Interviewer: The target is an XRE family transcriptional regulator from Eubacteriales.

Target sequence: MNSDYDIESTEHLLQELKKIKLNPKALHAFQEQYTPHHSFQSLSDYLNYYIAEHPNLETRKICIDANITPSYGNQIFNGTKKRPGKYKLIPICIAMGMSLTETNRALRLAEAAELDPRNKQDMALIICINEKVRTTYEVNEFLTAAELPPLE

Starting minibinder sequence: SNEGLTPEEKKERFYDIDLDVYQKQFKFRRRMAAKGEEGSPRAREAERLYARQFDLFKRLEAGEDPAPLLEEAQRVQAEHLRVV

Predicted complex (target, then binder):
């Protein structure tokens, strides 16, 4: 079971609500700022939204950097492949420059397990994400140097 | 032109067109939704072209000859661009 990523969005909201005073104006201002219209129903909608919001991203380069075939990449971006495996999706998210939160949202939409900070390989992947590593080549250099199995 | 391309080069060019059509369609849907025009004749035309491209993609993935699929994808791309 995905432990808390949907609740991570809930957890984030709860943390933000701790900052709101017992004041109707403060509540209304927060409510107007919070816009849930970015609720995605599919992985492909989410990834395409992300690409649309980051104009420097290009799907061919994402596929190259993630070390996936154009066929596999197209299946993900056009919605044919709805449930890529966790370790196939993570390199795509890394190539897109996603944060840990954004990566876990993608994993959730793919119905895959989120990154687990208690898992040795996932620890390394979380570090790569936080350090803004972009390519599977660089990820695998780090994994190999840390005596962990390379991706794919 | 597509002459002289290997089957693999044709597939790669097809995949580039495929992503371009889908990316532009996604952006177009957002623009039309913002205007309240999702059901307009223009939006329906774009959706029809998108569905046609998606069918070509599925046929390529099923192993059909890339040469005629690429030519049709190029025509779909050109028509779609004129709409979106």

All structures and binding effects here are computed, not measured. What does Y15R do in the binder's first helix?

Designer: Predicted binding is much weaker. In the starting design, our reference, Tyr15 rests against target Pro70, Ser71 and Asn74 and makes a backbone hydrogen bond to Asn74. With arginine, the binder has no reliable placement. A flexible, charged chain is probably a poor substitute for a ring against proline.

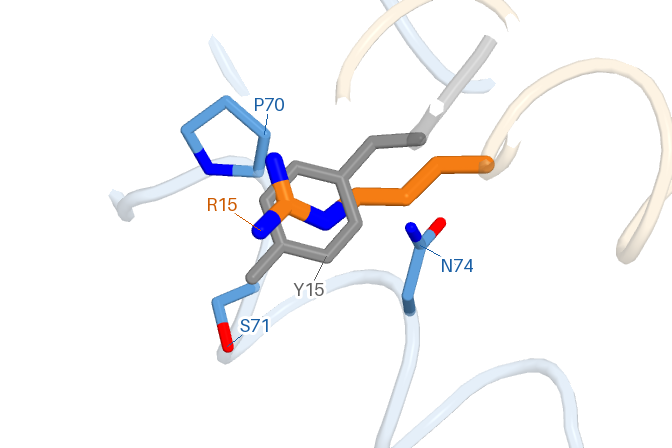
Y15R beside target Pro70, Ser71 and Asn74, with the old side chain gray, the new one orange and target residues blue. Only one of the repeated predictions is pictured each time, with dashes for its possible hydrogen bonds; a bond that most other predictions lack is treated as absent in the text.

Interviewer: What about Y15F at the same position?

Designer: This variant is expected to be a weaker binder, so Tyr15 stays. Phenylalanine keeps the ring that lies against target Pro70 and Ser71, yet the pose becomes uncertain. The missing hydroxyl seems to matter, though the contacts don't explain why, since the hydrogen bond here uses the backbone.

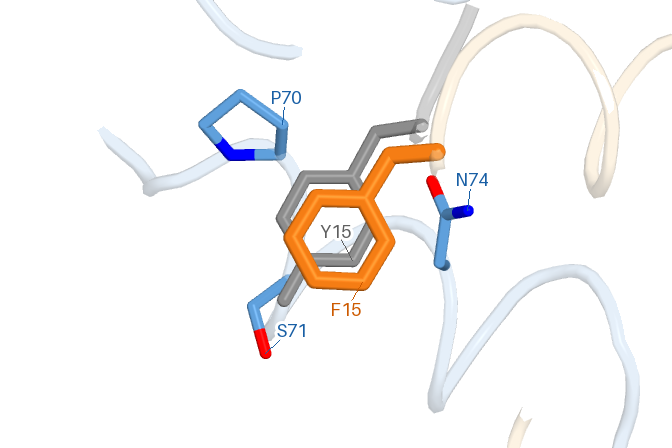
Y15F with target Pro70, Ser71 and Asn74.

Interviewer: How does F57N, in the binder's second helix, fare?

Designer: It is computed to be very unfavorable. Phe57 covers target Asn74, Gln75 and Asn78, and no convincing complex emerges with asparagine. Those neighbors are polar, but their flat amide groups can pack against an aromatic face, which a small polar side chain probably cannot replace.

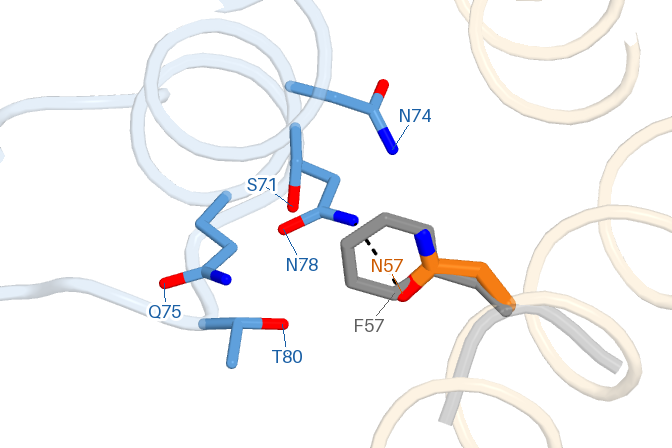
F57N among target Ser71, Asn74, Gln75, Asn78 and Thr80.

Interviewer: And R30W, back in the first helix?

Designer: That is expected to reduce affinity sharply. Binder Arg30 lies against target Tyr49 and forms a salt bridge with Glu53. Tryptophan leaves the binding mode unresolved. It cannot supply the positive charge, and its rigid bulk may also fit badly.

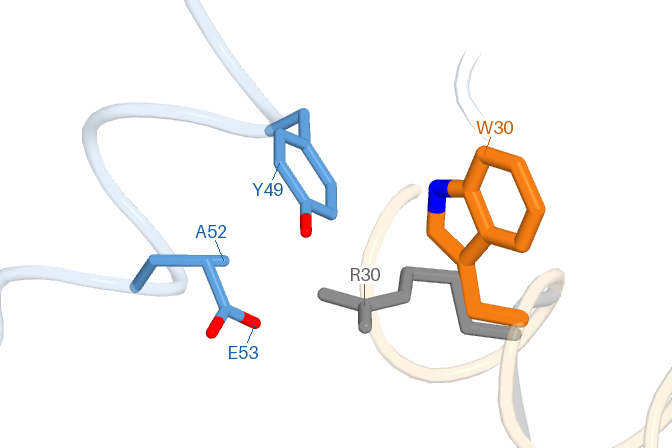
R30W laid onto the reference pose, with target Tyr49, Ala52 and Glu53.

Interviewer: What happens with Q23L, in the same helix?

Designer: Predicted binding is much stronger, and this variant becomes the reference. Binder Gln23 only grazes target Asn48 and Ile51, whereas leucine settles against Ile51. The likely gain is a hydrophobic match, with two nonpolar side chains shielding each other from water where a polar amide offers little.

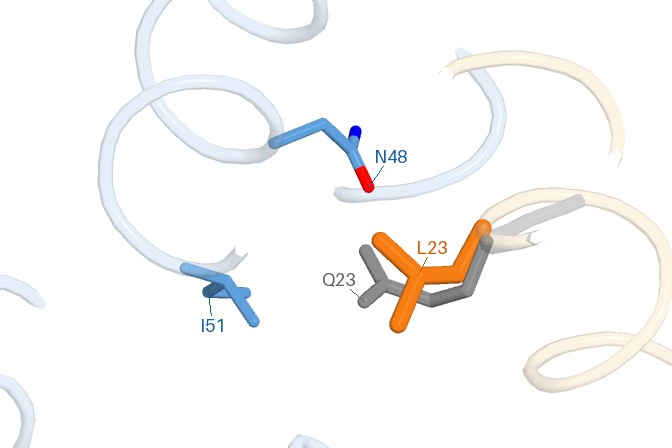
Q23L next to target Asn48 and Ile51.

Interviewer: With Leu23 in place, what does D18S do?

Designer: It is predicted to be helpful and is carried forward. In the reference, first-helix Asp18 hydrogen bonds to target Asn74 and Asn78. Serine hardly reaches Asn74, but binder Tyr22 gains a hydrogen bond to Asn78. The benefit may come from that adjustment, or from no longer having to strip water from a charged group at the interface.

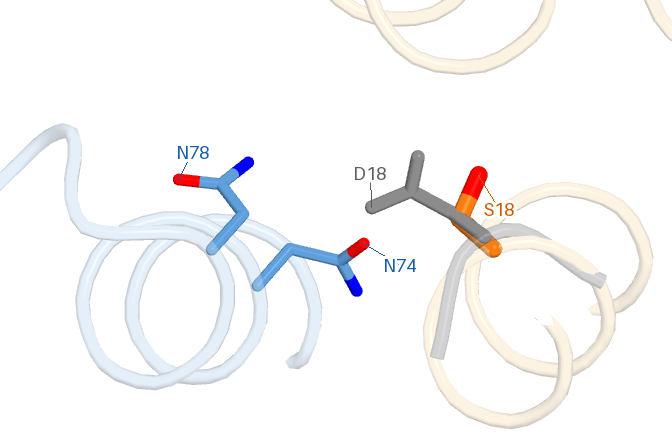
D18S with target Asn74 and Asn78.

Interviewer: How does F57I compare with this reference?

Designer: It is expected to be a far weaker binder. Phe57 now sits against target Asn74 and Gln75, and with isoleucine the binder cannot be placed with confidence. Hydrophobicity alone appears insufficient, perhaps because a branched side chain lacks the ring's reach and flat face.

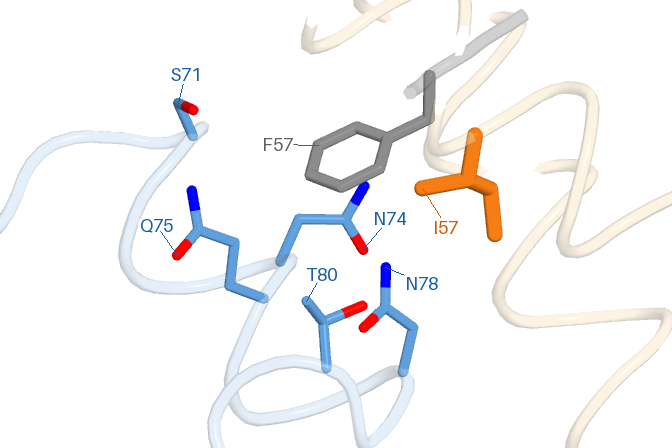
F57I near target Ser71, Asn74, Gln75, Asn78 and Thr80.

Interviewer: What is the effect of F26S, in the first helix?

Designer: Predicted binding is weaker. Binder Phe26 spans target Asp45, Asn48, Tyr49 and Ala52, while serine touches only Asn48. Nearby, binder Lys27 loses its contact with Ala52 and Arg30 loses its salt bridge to Glu53, suggesting that the ring helps seat this stretch of helix. A new salt bridge between binder Glu12 and target Arg60 apparently cannot compensate, so Phe26 stays.

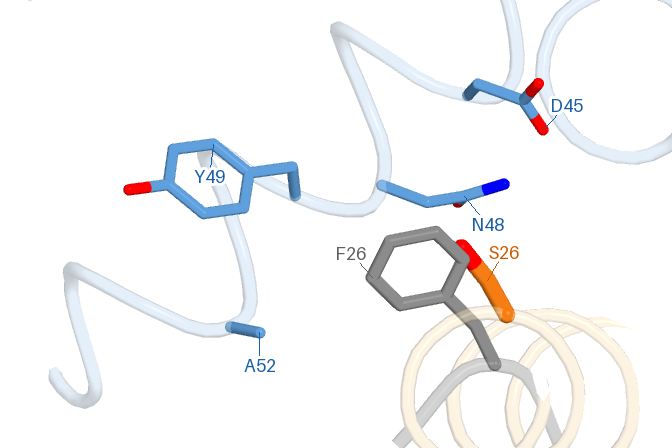
F26S with target Asp45, Asn48, Tyr49 and Ala52.

Interviewer: And F57T in the second helix?

Designer: This mutation is predicted to be very harmful. It removes the ring that meets target Asn74 and Gln75, and no dependable pose remains. Threonine could in principle hydrogen bond to amides, but it is probably too short to cover the same surface.

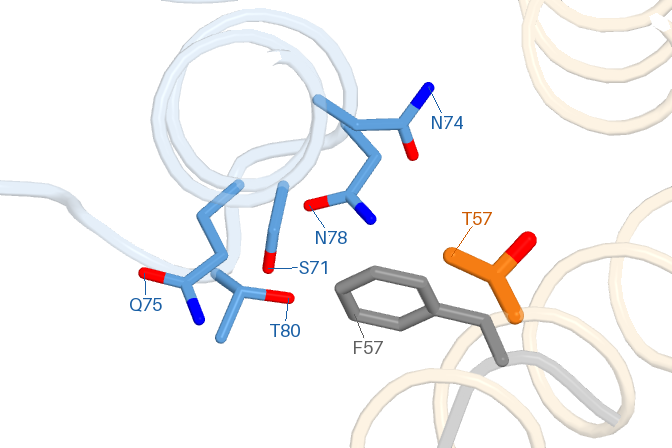
F57T beside target Ser71, Asn74, Gln75, Asn78 and Thr80.

Interviewer: What about E61P, one turn farther along?

Designer: It is computed to be highly unfavorable. Binder Glu61 hydrogen bonds to target Ser71 and Gln75, while the proline variant has no clear docking position. Proline cannot make those side-chain bonds, and it also lacks the backbone NH that a helix relies on. This variant doesn't separate the two possible causes.

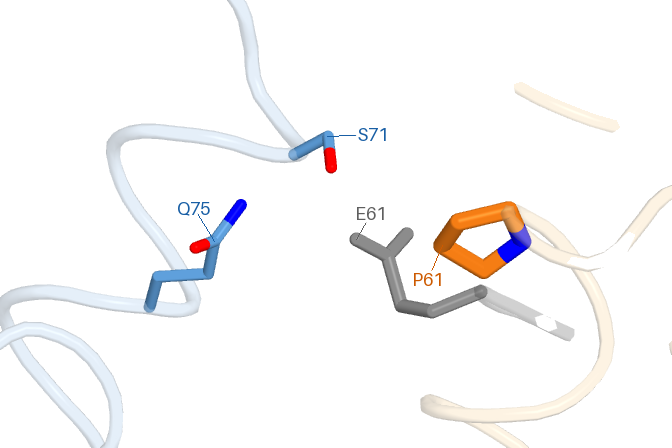
E61P with target Ser71 and Gln75.

Interviewer: How does Y22N, in the first helix, turn out?

Designer: It is expected to enhance affinity, and it joins Leu23 and Ser18 in the reference. Binder Tyr22 leans on target Asn74 and Asn78 and hydrogen bonds to Asn78. Asparagine still touches Asn78 but bonds to the backbone of target Phe77. Meanwhile, binder Ser18 gains a hydrogen bond to Asn74, and Leu19 loses contact with Phe77. The short amide may allow a closer polar fit that outweighs the lost packing.

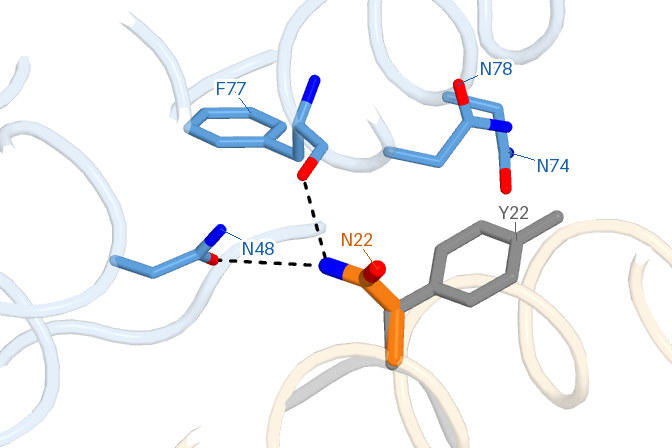
Y22N among target Asn48, Asn74, Phe77 and Asn78.

Interviewer: What does A33V do, toward the end of that helix?

Designer: It is predicted to be harmless, with binding about the same, so the reference keeps Ala33. Neither alanine nor valine makes a lasting contact with the target, which probably leaves the extra nonpolar surface with nothing to contribute.

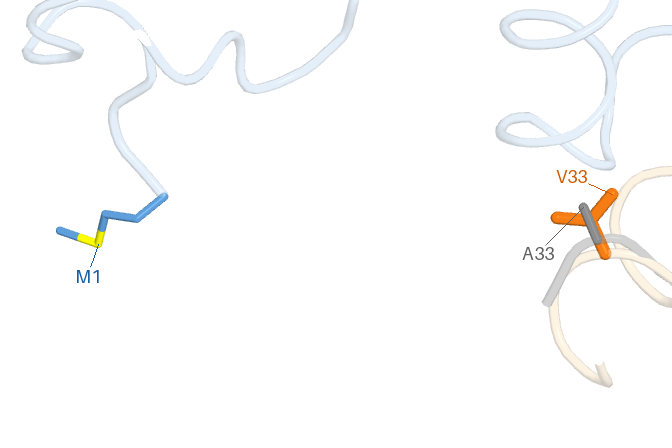
A33V shown with target Met1.

Interviewer: Returning to binder position 15, what about Y15S?

Designer: Predicted binding is weaker. Tyr15 contacts target Pro70 and Ser71 in this reference. Serine keeps the Pro70 contact and the backbone hydrogen bond to Asn74, but gives up Ser71. Binder Ser18 also loses its bond to Asn74, although Glu12 gains a salt bridge to target Arg60. A small side chain can evidently preserve the backbone interaction, while tyrosine probably adds useful coverage.

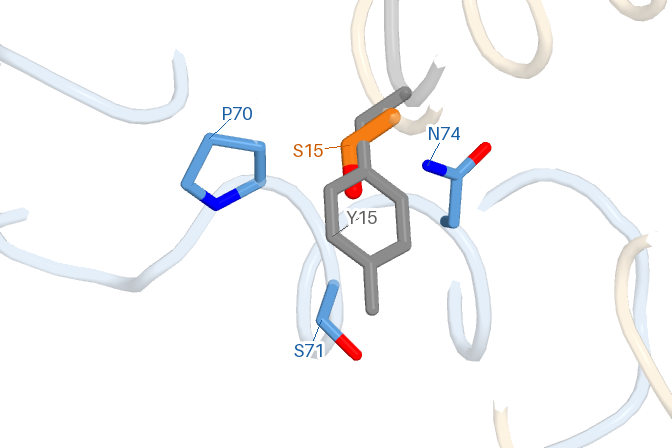
Y15S near target Pro70, Ser71 and Asn74.

Interviewer: How does the binder respond to F26L?

Designer: The mutation is expected to reduce affinity greatly. Phe26 lies across target Asp45, Asn48 and Tyr49 in the reference, and leucine yields no trustworthy arrangement of the two proteins. Although leucine is nonpolar, this patch seems to favor the breadth of a ring, perhaps for packing with Tyr49.

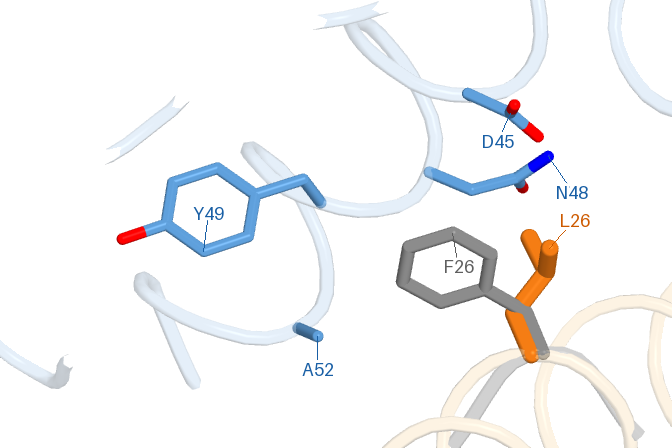
F26L laid onto the reference pose, with target Asp45, Asn48, Tyr49 and Ala52.

Interviewer: And F26Q?

Designer: It is expected to be a much weaker binder, and its placement is uncertain. Glutamine could offer hydrogen bonds to target Asp45 or Asn48, but that apparently doesn't replace the ring's packing. The contacts don't explain why serine costs less here than leucine or glutamine, though serine is compared with a different reference.

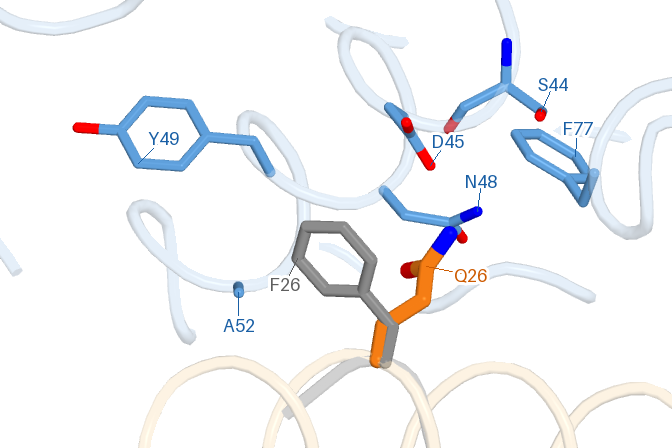
F26Q laid onto the reference pose, with target Ser44, Asp45, Asn48, Tyr49, Ala52 and Phe77.

Interviewer: What happens with F57H in the second helix?

Designer: It is computed to be strongly unfavorable. The reference has Phe57 against target Asn74 and Gln75, whereas the histidine variant finds no well-defined pose. Histidine is flat and aromatic, but smaller and more polar, so the ring's size and nonpolar character may both count.

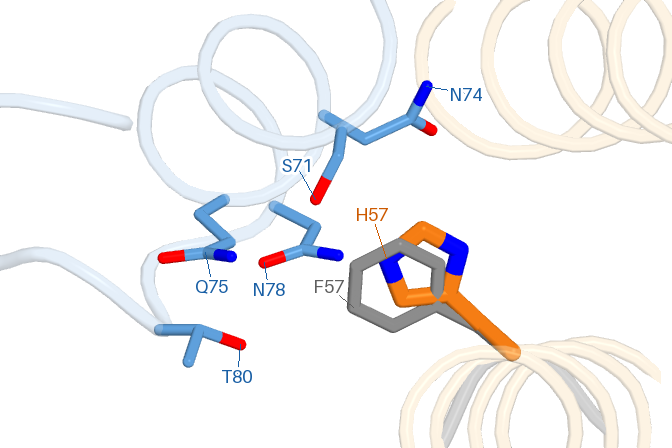
F57H laid onto the reference pose, with target Ser71, Asn74, Gln75, Asn78 and Thr80.

Interviewer: What about F57Y?

Designer: Predicted binding is far weaker, and the binder adopts a different pose. Where phenylalanine meets target Asn74 and Gln75, tyrosine contacts target Ile64 and Asp65 and hydrogen bonds to Asp65. The added hydroxyl may be hard to accommodate at the original site. Its new bond belongs to another arrangement, so it cannot be counted as an addition to the reference interface.

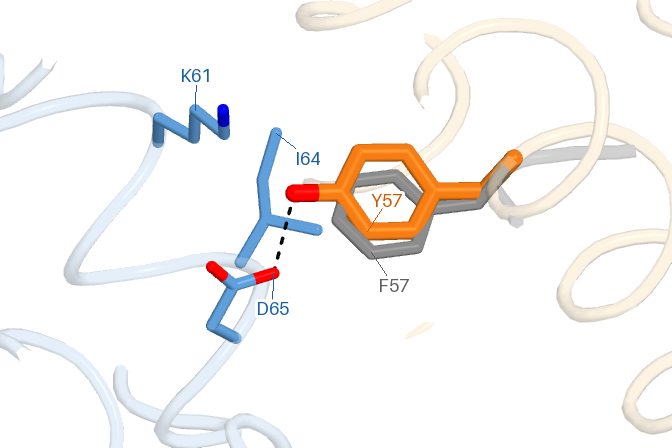
F57Y with the reference binder laid onto the new pose, beside target Lys61, Ile64 and Asp65.

Interviewer: Which design comes out best overall?

Designer: The variant carrying D18S/Y22N/Q23L, whose predicted binding is much stronger than the starting design's and whose interface is modelled with confidence.

Its sequence is: SNEGLTPEEKKERFYDISLDVNLKQFKFRRRMAAKGEEGSPRAREAERLYARQFDLFKRLEAGEDPAPLLEEAQRVQAEHLRVV

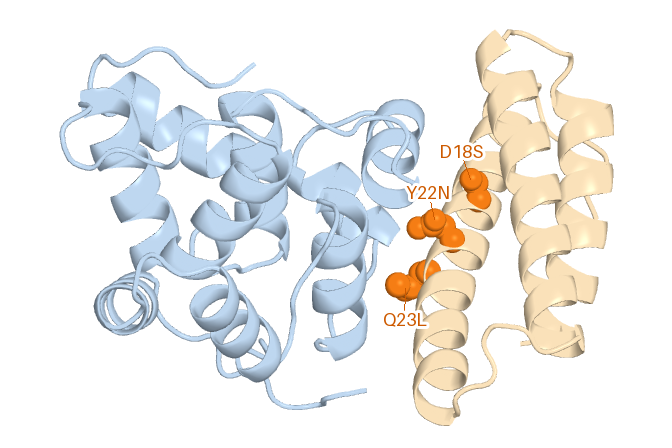
The whole final complex, with the target pale blue, the binder pale orange and the D18S/Y22N/Q23L side chains as orange spheres.

Interviewer: So what does this target want from a binder?

Designer: The predictions favor three particular aromatic residues on the binder: Tyr15 against target Pro70 and Ser71, Phe26 across Asp45, Asn48 and Tyr49, and Phe57 against Asn74 and Gln75. They also favor a nonpolar leucine at binder position 23 to meet target Ile51, and compact, neutral polar residues at 18 and 22, where serine bonds to target Asn74 and asparagine to the backbone of Phe77.

Around these, binder Arg30 pairs with target Glu53, and binder Glu61 bonds to target Ser71 and Gln75. Both look worth keeping, though each is compared with only one drastic replacement. The model also has a salt bridge from binder Asp16 to target Arg60, and packing by binder Leu19, Lys27 and Phe54, but no variant tests those positions.

The predictions argue against shrinking the three aromatics, putting a bulky ring at position 30 or placing proline in the helix at 61. Even swapping phenylalanine and tyrosine is computed to be costly at 15 and 57. Much of this target surface is polar, yet the favored binder covers it with well-fitted rings and places short hydrogen-bonding side chains between them.